# Fv design against a YhbY family RNA-binding protein

## Starting design and how it sits

The target is a YhbY family RNA-binding protein from Methanomassiliicoccales; the sequence used here may be one domain of it. The binder is an antibody Fv, a VH paired with a VL. Structures and binding outcomes on this page all come from a structure prediction model, and none has been measured in an assay. Residues are numbered sequentially along each chain as shown, not by an antibody scheme.

Target sequence: MPPRTMKDVKRVGHGLRPTVHVGKEGVTDTLIEEIAKQVKNRKVVKVRLLPSVEEDRKLVAEDLAKRSNSVLIEVVGHTVLLCDRKYLEGKGDIDF

Starting design: VH: QVQLQESGPGLVKPSETLSLTCTVSGGSISGYQWSWVRQPPGKGLEWIGYIFSDGNSNYNPSLKSRLTISVDMSKSQFSLTLSSATAADTAVYYCARGGDRYRIYGMAYWGQGTLVTVSS VL: DIVMTQSPLSLPVTPGEPASISCRSSQSVVTITGYNALAWYLQKPGQSPQLLIYLASRRASGVPDRFSGSGSGTDFTLKISRVEAEDVGVYYCMQERDDPYTFGQGTRLEIK

Structure prediction before any mutation:
């Protein structure tokens, strides 16, 4: 599958419903495993941060991306858009 | 309060594998970034790599071909192996943990360090 | 690799006086969400490093408020408003934006 640009991924993301929710238990290993699985299968994944999440949403988003080995595309309100690294055009020196 | 302690042989022969373990007590191993850092005697700090409890890891490219970092959840330990050791690998090795809640920035907790000498 | 350059490398200070350490990066250390991924560590004689500042300006737990960090992009400063004897050691900056994470060469702070 050919790589996509950041702009393409954002456009795809606008049409997605969140498939993962982060609640009061925060970012758990189980949640990260589910995100990583979905990113591998779906390529672009939207995560919703429920109002019970008290931490800075941008820091939570960076945590999610790093721990799931995904690319952080954007944070809009309470949603985080993540993308598979291979799906996206050349993004630094991270190995798969 | 979480505590980290490095353990392993202090002397390694050239060409053999350097192997260290960091034992974590007083806290959970899951949910945090676990790092290795080294410091050659009298010199500065060098980042080796990190691992998360699910096995997601990242290595310094300068060491990557010889390096494995692993985690054993049942023992609350994470480990470092560095194959084909040379005198350049002589250093104090530290294990470290990221900070509180959603903290992937800053290594807030450190072990005491252990000196590994690579010598004939 | 992002090269981190500290100045000065040696910093003798009179007790009670302020101190300032500069750290410059060869590339921006700003993350996609706008954070400066820059940390400061102190290694006291014979001890492990300890985190002072993360994200350029946030004090780690238990760090006295006489320590402050500032800067953005490529230019960062650690300030100690009044140096105390316990502040002696080697100060390192470190970037966490890009692999490999890299440290500055260190600044040795001494009481003169």
């Amino acid at each position: 599958m050919p790589p996509r640009t950041m702009k393409d991924v954002k456009r795809v993301g606008h049409g997605l419903r969140p498939t993962v929710h982060v609640g009061k238990e925060g970012v758990t290993d189980t949640l990260i495993e589910e995100i990583a699985k979905q990113v591998k299968n779906r390529k672009v994944v939207k995560v919703r941060l429920l109002p019970s999440v008290e931490e800075d949403r941008k820091l939570v988003a960076e945590d999610l991306a790093k721990r799931s080995n995904s690319v952080l595309i954007e944070v809009v309100g309470h949603t985080v858009l993540l993308c598979d690294r291979k799906y996206l055009e050349g993004k630094g020196d991270i190995d798969f | 309060q979480v505590q980290l302690q490095e353990s392993g042989p202090g002397l390694v022969k050239p060409s053999e594998t350097l192997s260290l373990t960091c034992t974590v007590s007083g806290g959970s191993i899951s949910g945090y970034q676990w790092s290795w850092v080294r410091q050659p005697p009298g010199k500065g700090l060098e980042w080796i790599g990190y691992i998360f409890s699910d096995g997601n890891s990242n290595y310094n490219p300068s060491l990557k071909s010889r390096l494995t970092i692993s985690v054993d959840m049942s023992k609350s330990q994470f480990s470092l192996t560095l194959s084909s050791a040379t005198a350049a690998d002589t250093a104090v090795y530290y294990c470290a943990r990221g900070g509180d809640r959603y903290r992937i920035y800053g290594m807030a907790y450190w072990g005491q360090g252990t000196l590994v000498t690579v010598s004939s | 690799d992002i090269v981190m350059t500290q100045s000065p490398l040696s910093l003798p200070v009179t007790p009670g006086e302020p101190a300032s350490i500069s750290c410059r990066s060869s590339q921006s250390v700003v993350t996609i969400t706008g954070y400066n991924a820059l940390a400061w560590y102190l290694q006291k004689p014979g001890q492990s490093p300890q985190l002072l500042i993360y994200l350029a300006s946030r004090r780690a737990s238990g760090v006295p408020d006489r320590f402050s960090g500032s800067g953005s992009g490529t230019d960062f400063t650690l300030k100690i408003s009044r140096v105390e004897a316990e502040d002696v050691g080697v100060y390192y900056c470190m970037q966490e934006r890009d692999d490999p994470y890299t440290f500055g060469q260190g600044t040795r702070l001494e009481i003169k």

The Fv sits over a target helix running through Leu59, Glu62, Asp63, Lys66 and Arg67, and reaches neighbouring loops and strands. This surface mixes acidic, basic and greasy side chains.

On the VH side, the backbone of Gly31 and the side chain of Ser53 hydrogen-bond to target Asp29. Gln33 hydrogen-bonds to Lys66, where Tyr50 and Phe52 also pack, and Phe52 extends to Arg67. Asn56 hydrogen-bonds to the backbone of Lys66 and Arg67. In CDR-H3, Arg101 forms a salt bridge with Glu55, Ile104 packs against Glu62, Asp63 and Lys66, and Tyr105 packs on Leu59 and Glu62 while hydrogen-bonding to Glu62.

On the VL side, Thr31 and Thr33 both engage Glu62, and Thr33 also packs on Lys58. Ile32 meets Leu72, Leu55 meets Leu59, and Tyr101 hydrogen-bonds to Lys66. Tyr35 packs on Lys58 and Leu59 and hydrogen-bonds to Asp56.

## Round 1: VH Phe52→Asp with VH Ile104→Thr

VH Phe52→Asp with VH Ile104→Thr binding outlook: likely negative, by a wide margin. The starting design remains the best design so far. Phe52 packs on target Lys66 and Arg67 from CDR-H2, and Ile104 packs on Glu62, Asp63 and Lys66 from CDR-H3. With both swaps in place the model settles on no reliable arrangement, so there are no new contacts to read. The likely problem is lost greasy surface at both positions; a negative charge near Lys66 and Arg67 does not appear to make up for it.

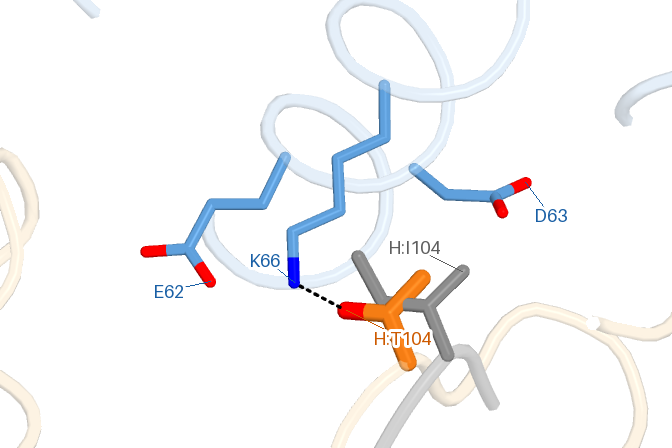
Close-up of VH Ile104→Thr, with the old side chain in gray, the new one in orange, and target residues Glu62, Asp63 and Lys66 in blue. Each close-up shows one of several predicted models, with close polar atoms joined by dashes; a bond that most other predictions lack is treated as absent in the text.

## Round 2: VH Tyr102→Ser with VL Tyr35→Val

Bottom line on VH Tyr102→Ser with VL Tyr35→Val: improved binding is predicted, and this pair becomes the best design so far. Tyr102, in CDR-H3, only grazes target Glu55 and Leu59, and Ser102 has no steady contact. In CDR-L1, Tyr35 gives up its hydrogen bond to Asp56 and its packing on Lys58 and Leu59; Val35 touches Lys58, Leu59 and Glu62 lightly. Elsewhere, VL Arg58 gains a salt bridge with Asp56, which may compensate for the lost hydrogen bond. The swaps come together, so neither can claim the gain.

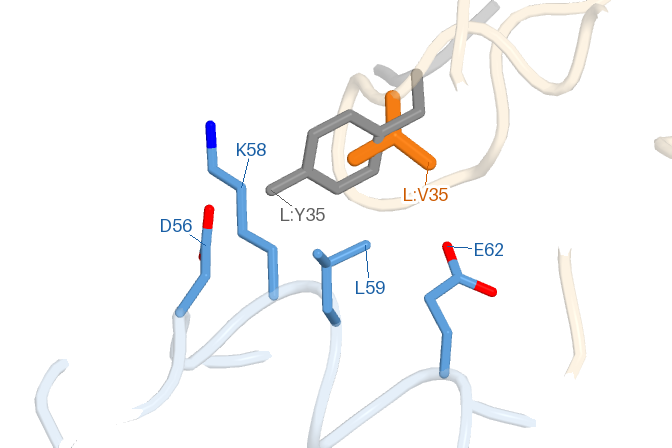
Close-up of VL Tyr35→Val, with target residues Asp56, Lys58, Leu59 and Glu62.

## Round 3: VH Gly31→Arg with VL Tyr101→Pro

If this binder is edited by VH Gly31→Arg with VL Tyr101→Pro, it is predicted to bind the target far less strongly. The round 2 design is kept. Gly31 uses its backbone to hydrogen-bond to target Asp29, while Tyr101, in CDR-L3, hydrogen-bonds to Lys66. The edited version has no dependable predicted pose. Pro101 has no side-chain group able to replace the tyrosine's hydrogen bond, which probably hurts, but the share owed to Arg31 is unclear.

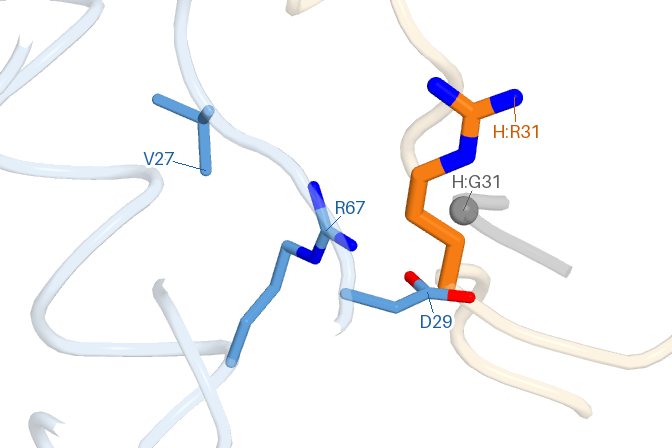
Close-up of VH Gly31→Arg, with target residues Val27, Asp29 and Arg67.

## Round 4: VH Phe52→Tyr with VH Ser53→Gly

Under VH Phe52→Tyr with VH Ser53→Gly, predicted affinity for the target goes down, and the pair is dropped. Here the model does give a readable interface. Tyr52 still packs on target Arg67 but no longer on Lys66. Ser53, which sits lightly against Asp29 in the best design so far, becomes a glycine with no steady contact. Gln33 also loses its hydrogen bond to Lys66, and Tyr50 its packing there. The weakened grip on Lys66 plausibly accounts for the drop, though the two swaps cannot be separated.

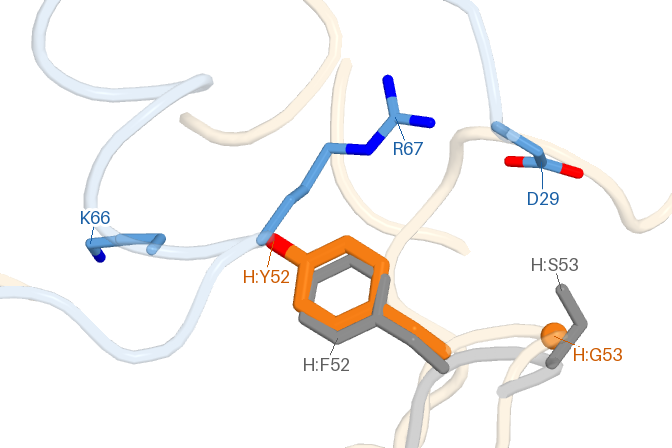
Close-up of VH Phe52→Tyr and VH Ser53→Gly, with target residues Asp29, Lys66 and Arg67.

## Round 5: VH Ser53→Ala with VH Tyr105→Arg

VH Ser53→Ala with VH Tyr105→Arg binding outlook: likely negative, and strongly so. The round 2 design stays in front. Ser53 contributes only a light touch on target Asp29. Tyr105 does more, packing on Leu59 and Glu62 and hydrogen-bonding to Glu62. No trustworthy pose emerges after the swaps. Arginine could in principle pair with Glu62, but it lacks the aromatic ring that covers Leu59, a possible reason for the loss.

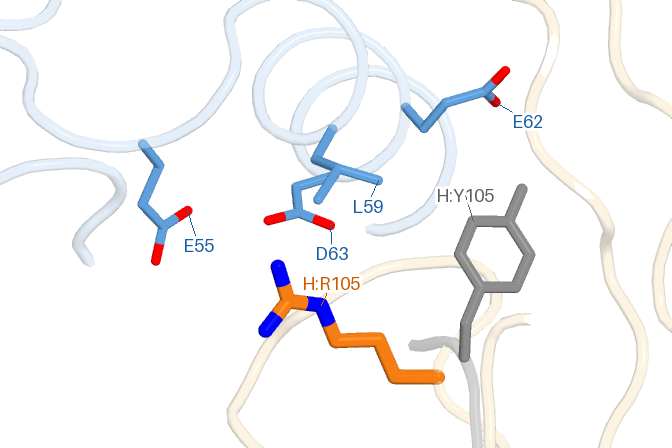
Close-up of VH Tyr105→Arg, with target residues Glu55, Leu59, Glu62 and Asp63.

## Round 6: VH Ser30→Glu with VH Ile104→Glu

Bottom line on VH Ser30→Glu with VH Ile104→Glu: much poorer binding is predicted, so neither swap is carried forward. In the best design so far, Ser30 hydrogen-bonds to target Asp29, and Ile104 packs on Glu62 and Lys66. The model cannot place the edited binder with confidence. Both swaps bring a negative charge towards acidic target residues, so repulsion is a reasonable inference.

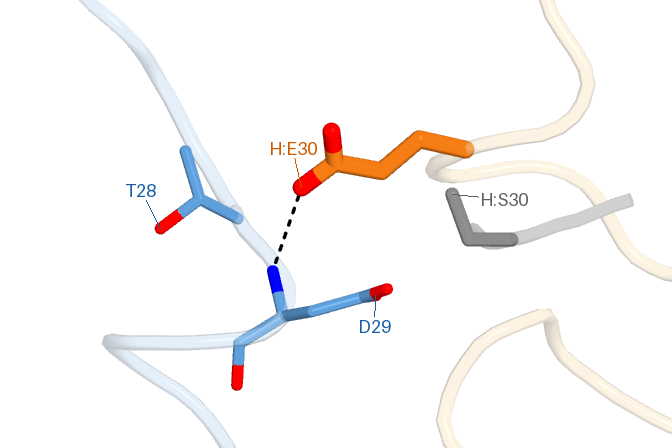
Close-up of VH Ser30→Glu, with target residues Thr28 and Asp29.

## Round 7: VH Asn56→Arg with VH Tyr105→Leu

If this binder is edited by VH Asn56→Arg with VH Tyr105→Leu, it is expected to bind the target far less strongly. The best design so far is unchanged. Asn56 hydrogen-bonds to the backbone of target Lys66 and Arg67, and Tyr105 packs on Leu59 and Glu62 with a hydrogen bond to Glu62. The predicted arrangement is again too uncertain to yield contacts. Arg56 would put positive charge beside two basic residues, and Leu105 cannot hydrogen-bond through its side chain; either could contribute.

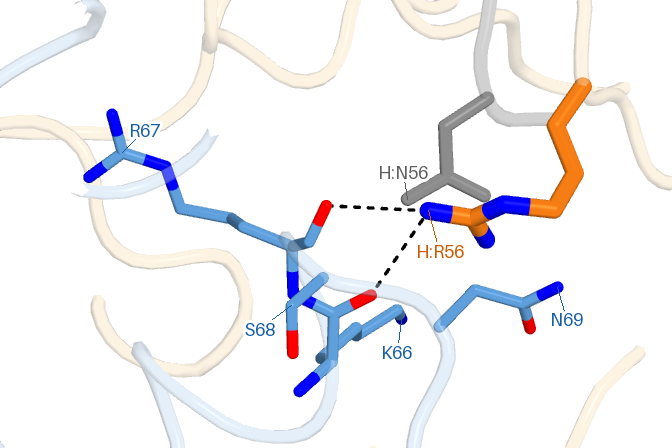
Close-up of VH Asn56→Arg, with target residues Lys66, Arg67, Ser68 and Asn69.

## Round 8: VH Gln33→Val with VH Phe52→Tyr

Under VH Gln33→Val with VH Phe52→Tyr, predicted affinity for the target falls steeply, and the design is set aside. Gln33 hydrogen-bonds to target Lys66, and Phe52 packs on Lys66 and Arg67. The modelled complex is not firm enough to show what replaces them. Valine has no polar side-chain group to offer Lys66, which probably matters, but Tyr52 changes at the same time.

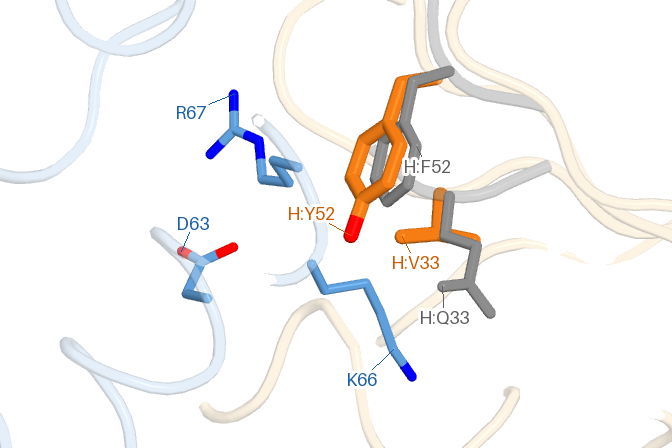
Close-up of VH Phe52→Tyr and VH Gln33→Val, with target residues Asp63, Lys66 and Arg67.

## Round 9: VH Gly31→Arg with VH Tyr105→Ser

VH Gly31→Arg with VH Tyr105→Ser binding outlook: likely negative, again by a large margin. The round 2 design holds its place. Gly31 offers a backbone hydrogen bond to target Asp29, and Tyr105 covers Leu59 and Glu62 while hydrogen-bonding to Glu62. The model commits to no clear pose for the edited pair. Serine keeps a hydroxyl but is much smaller than tyrosine, so lost packing is a likely factor.

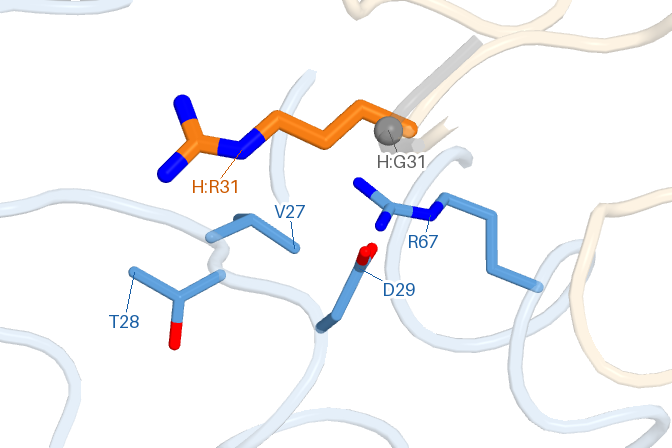
Close-up of VH Gly31→Arg, with target residues Val27, Thr28, Asp29 and Arg67.

## Round 10: VH Phe52→Tyr with VL Thr33→Tyr

Bottom line on VH Phe52→Tyr with VL Thr33→Tyr: far poorer binding is predicted, and the best design so far stands. Phe52 packs on target Lys66 and Arg67. Thr33, in CDR-L1, packs on Lys58 and Glu62 and hydrogen-bonds to Glu62. Contacts after the swaps cannot be read reliably. Tyrosine is far bulkier than threonine, so crowding at position 33 is possible, though unproven.

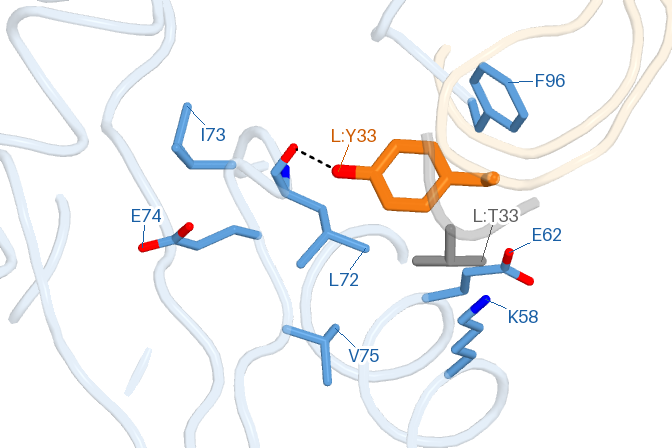
Close-up of VL Thr33→Tyr, with nearby target residues including Lys58, Glu62 and Leu72.

## Round 11: VH Phe52→Met with VH Asn56→Asp

If this binder is edited by VH Phe52→Met with VH Asn56→Asp, it is predicted to bind the target much less strongly. Neither swap is kept. Phe52 packs on target Lys66 and Arg67, and Asn56 hydrogen-bonds to their backbone. The edited interface has no confident model. Met52 remains greasy but loses the aromatic ring, a possible cause. Asp56 might be expected to suit the basic side chains, yet the pair gains nothing from it overall.

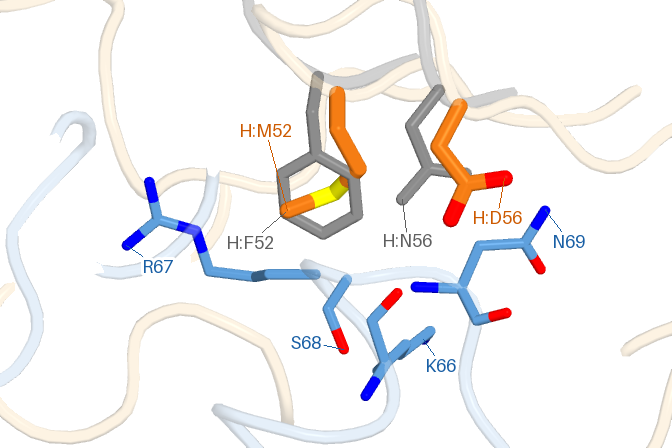
Close-up of VH Asn56→Asp and VH Phe52→Met, laid onto the earlier design's pose, with target residues Lys66, Arg67, Ser68 and Asn69.

## Round 12: VH Phe52→Gln with VL Thr33→Tyr

Under VH Phe52→Gln with VL Thr33→Tyr, predicted affinity for the target drops sharply, leaving the round 2 design as the best so far. The starting contacts are those of round 10: Phe52 on target Lys66 and Arg67, Thr33 on Lys58 and Glu62. Once more, no settled pose follows. Gln52 is polar and lacks a ring, so weaker packing is likely, but Tyr33 could be equally responsible.

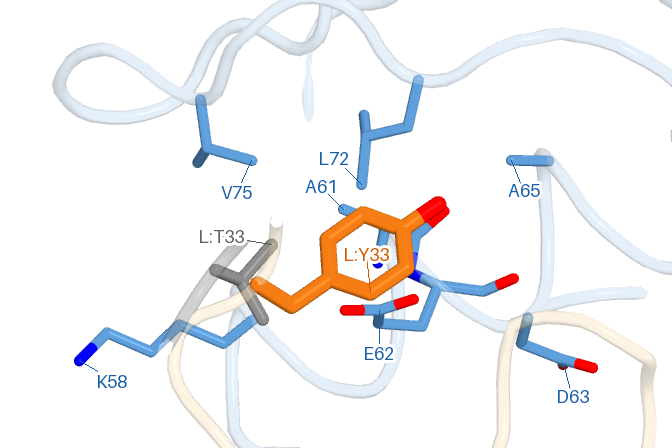
Close-up of VL Thr33→Tyr, laid onto the earlier design's pose, with nearby target residues including Lys58, Glu62 and Leu72.

## Round 13: VH Asp54→Asn with VL Val35→Met

VH Asp54→Asn with VL Val35→Met binding outlook: likely positive. This pair is carried forward on top of the round 2 swaps as the new best design so far. Asp54, in CDR-H2, only brushes target Ile32 and Arg67, whereas Asn54 hydrogen-bonds to the backbone of Arg67. Val35 touches Lys58, Leu59 and Glu62 lightly, and Met35 packs on all three, probably because its side chain is longer. VH Arg103 also gains a salt bridge with Glu55 and packing on Leu59 and Asp63. The separate contributions remain unknown.

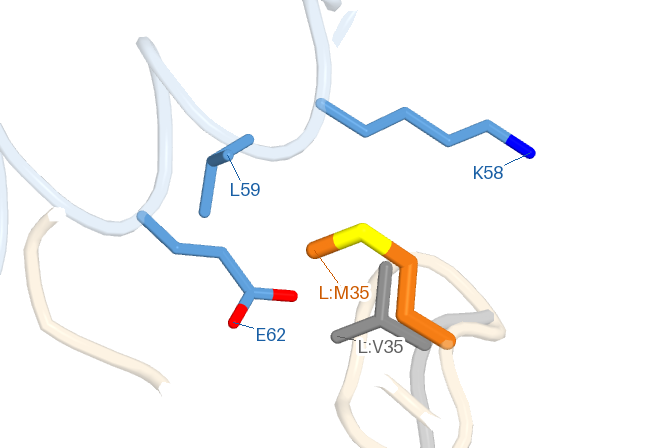
Close-up of VL Val35→Met, with target residues Lys58, Leu59 and Glu62.

## Round 14: VH Gln33→His with VH Asn56→Ser

Bottom line on VH Gln33→His with VH Asn56→Ser: poorer binding is predicted, and the round 13 design is retained. Gln33 loses its hydrogen bond to target Lys66, as His33 finds no steady partner. Asn56 hydrogen-bonds to the backbone of Arg67, while the shorter Ser56 only skims Arg67 and Asn69. Arg103 also loses its salt bridges with Glu55 and Asp63. Fewer polar contacts plausibly explain the decline.

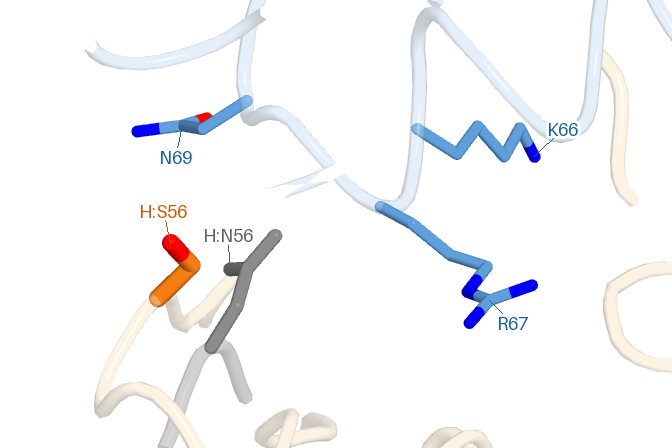
Close-up of VH Asn56→Ser, with target residues Lys66, Arg67 and Asn69.

## Round 15: VH Ile104→Leu with VL Thr33→Gly

If this binder is edited by VH Ile104→Leu with VL Thr33→Gly, it is predicted to bind the target far less strongly, so the round 13 design stays. Leu104 keeps the packing on target Glu62, Asp63 and Lys66. Gly33 keeps the backbone hydrogen bonds to Lys58 and Glu62 but, without a side chain, loses the packing and the side-chain hydrogen bond to Glu62. VH Gln33 also loses its hydrogen bond to Lys66. These losses point the right way, but do not fully explain so large a fall.

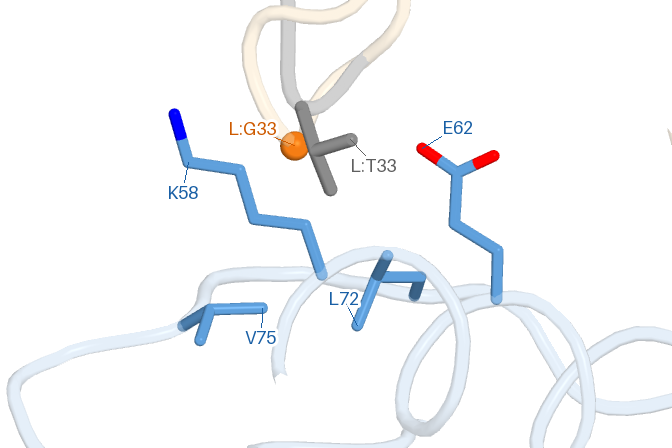
Close-up of VL Thr33→Gly, with target residues Lys58, Glu62, Leu72 and Val75.

## The overall best design

The round 13 design is the overall best, with a predicted binding outlook far better than the start. It carries VH Asp54→Asn, VH Tyr102→Ser and VL Tyr35→Met.

Final design: VH: QVQLQESGPGLVKPSETLSLTCTVSGGSISGYQWSWVRQPPGKGLEWIGYIFSNGNSNYNPSLKSRLTISVDMSKSQFSLTLSSATAADTAVYYCARGGDRSRIYGMAYWGQGTLVTVSS VL: DIVMTQSPLSLPVTPGEPASISCRSSQSVVTITGMNALAWYLQKPGQSPQLLIYLASRRASGVPDRFSGSGSGTDFTLKISRVEAEDVGVYYCMQERDDPYTFGQGTRLEIK

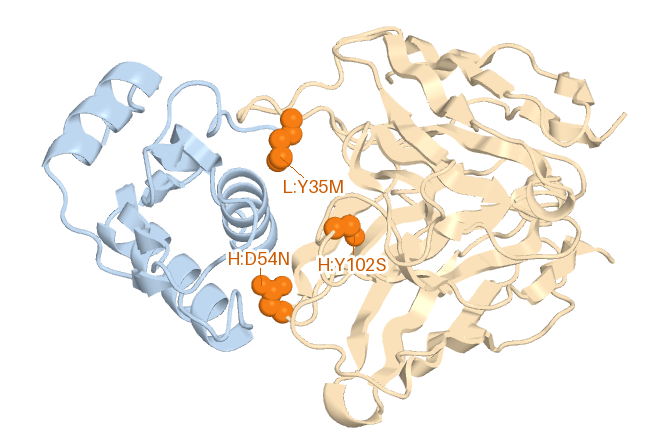
The whole final complex, with the target in pale blue, the binder in pale orange, and side chains that differ from the start as orange spheres.

## What this target wants from a binder

The predictions favor a greasy, ring-bearing Phe at VH 52 over Lys66 and Arg67. Asp, Tyr, Met and Gln all fare worse there, though always alongside another swap. They also favor Ile at VH 104 and Tyr at VH 105, where the ring covers Leu59 and the side chain hydrogen-bonds to Glu62. Every replacement tried at these two positions comes with a decline, again never in isolation. Leu104 even keeps its contacts, so its own effect is especially uncertain.

Around the basic end of the helix, polar, uncharged side chains look best: Gln at VH 33 for Lys66, and Asn at VH 54 and 56 for the backbone of Arg67. Near Asp29, small residues at VH 30, 31 and 53 are the safer choice, and a Glu at 30 is best avoided. On the VL, Thr33 appears to suit its site better than bulky Tyr or bare Gly, while Met35 offers flexible, greasy cover for Lys58, Leu59 and Glu62. Arginines at VH 103 and VL 58 answer the acidic Glu55, Asp63 and Asp56.

The main things to avoid are acidic side chains facing Asp29, Glu62 or Asp63, extra positive charge beside Lys66 and Arg67, and the loss of packing over Leu59. Since every round pairs two swaps, these are leanings for each position, not isolated effects.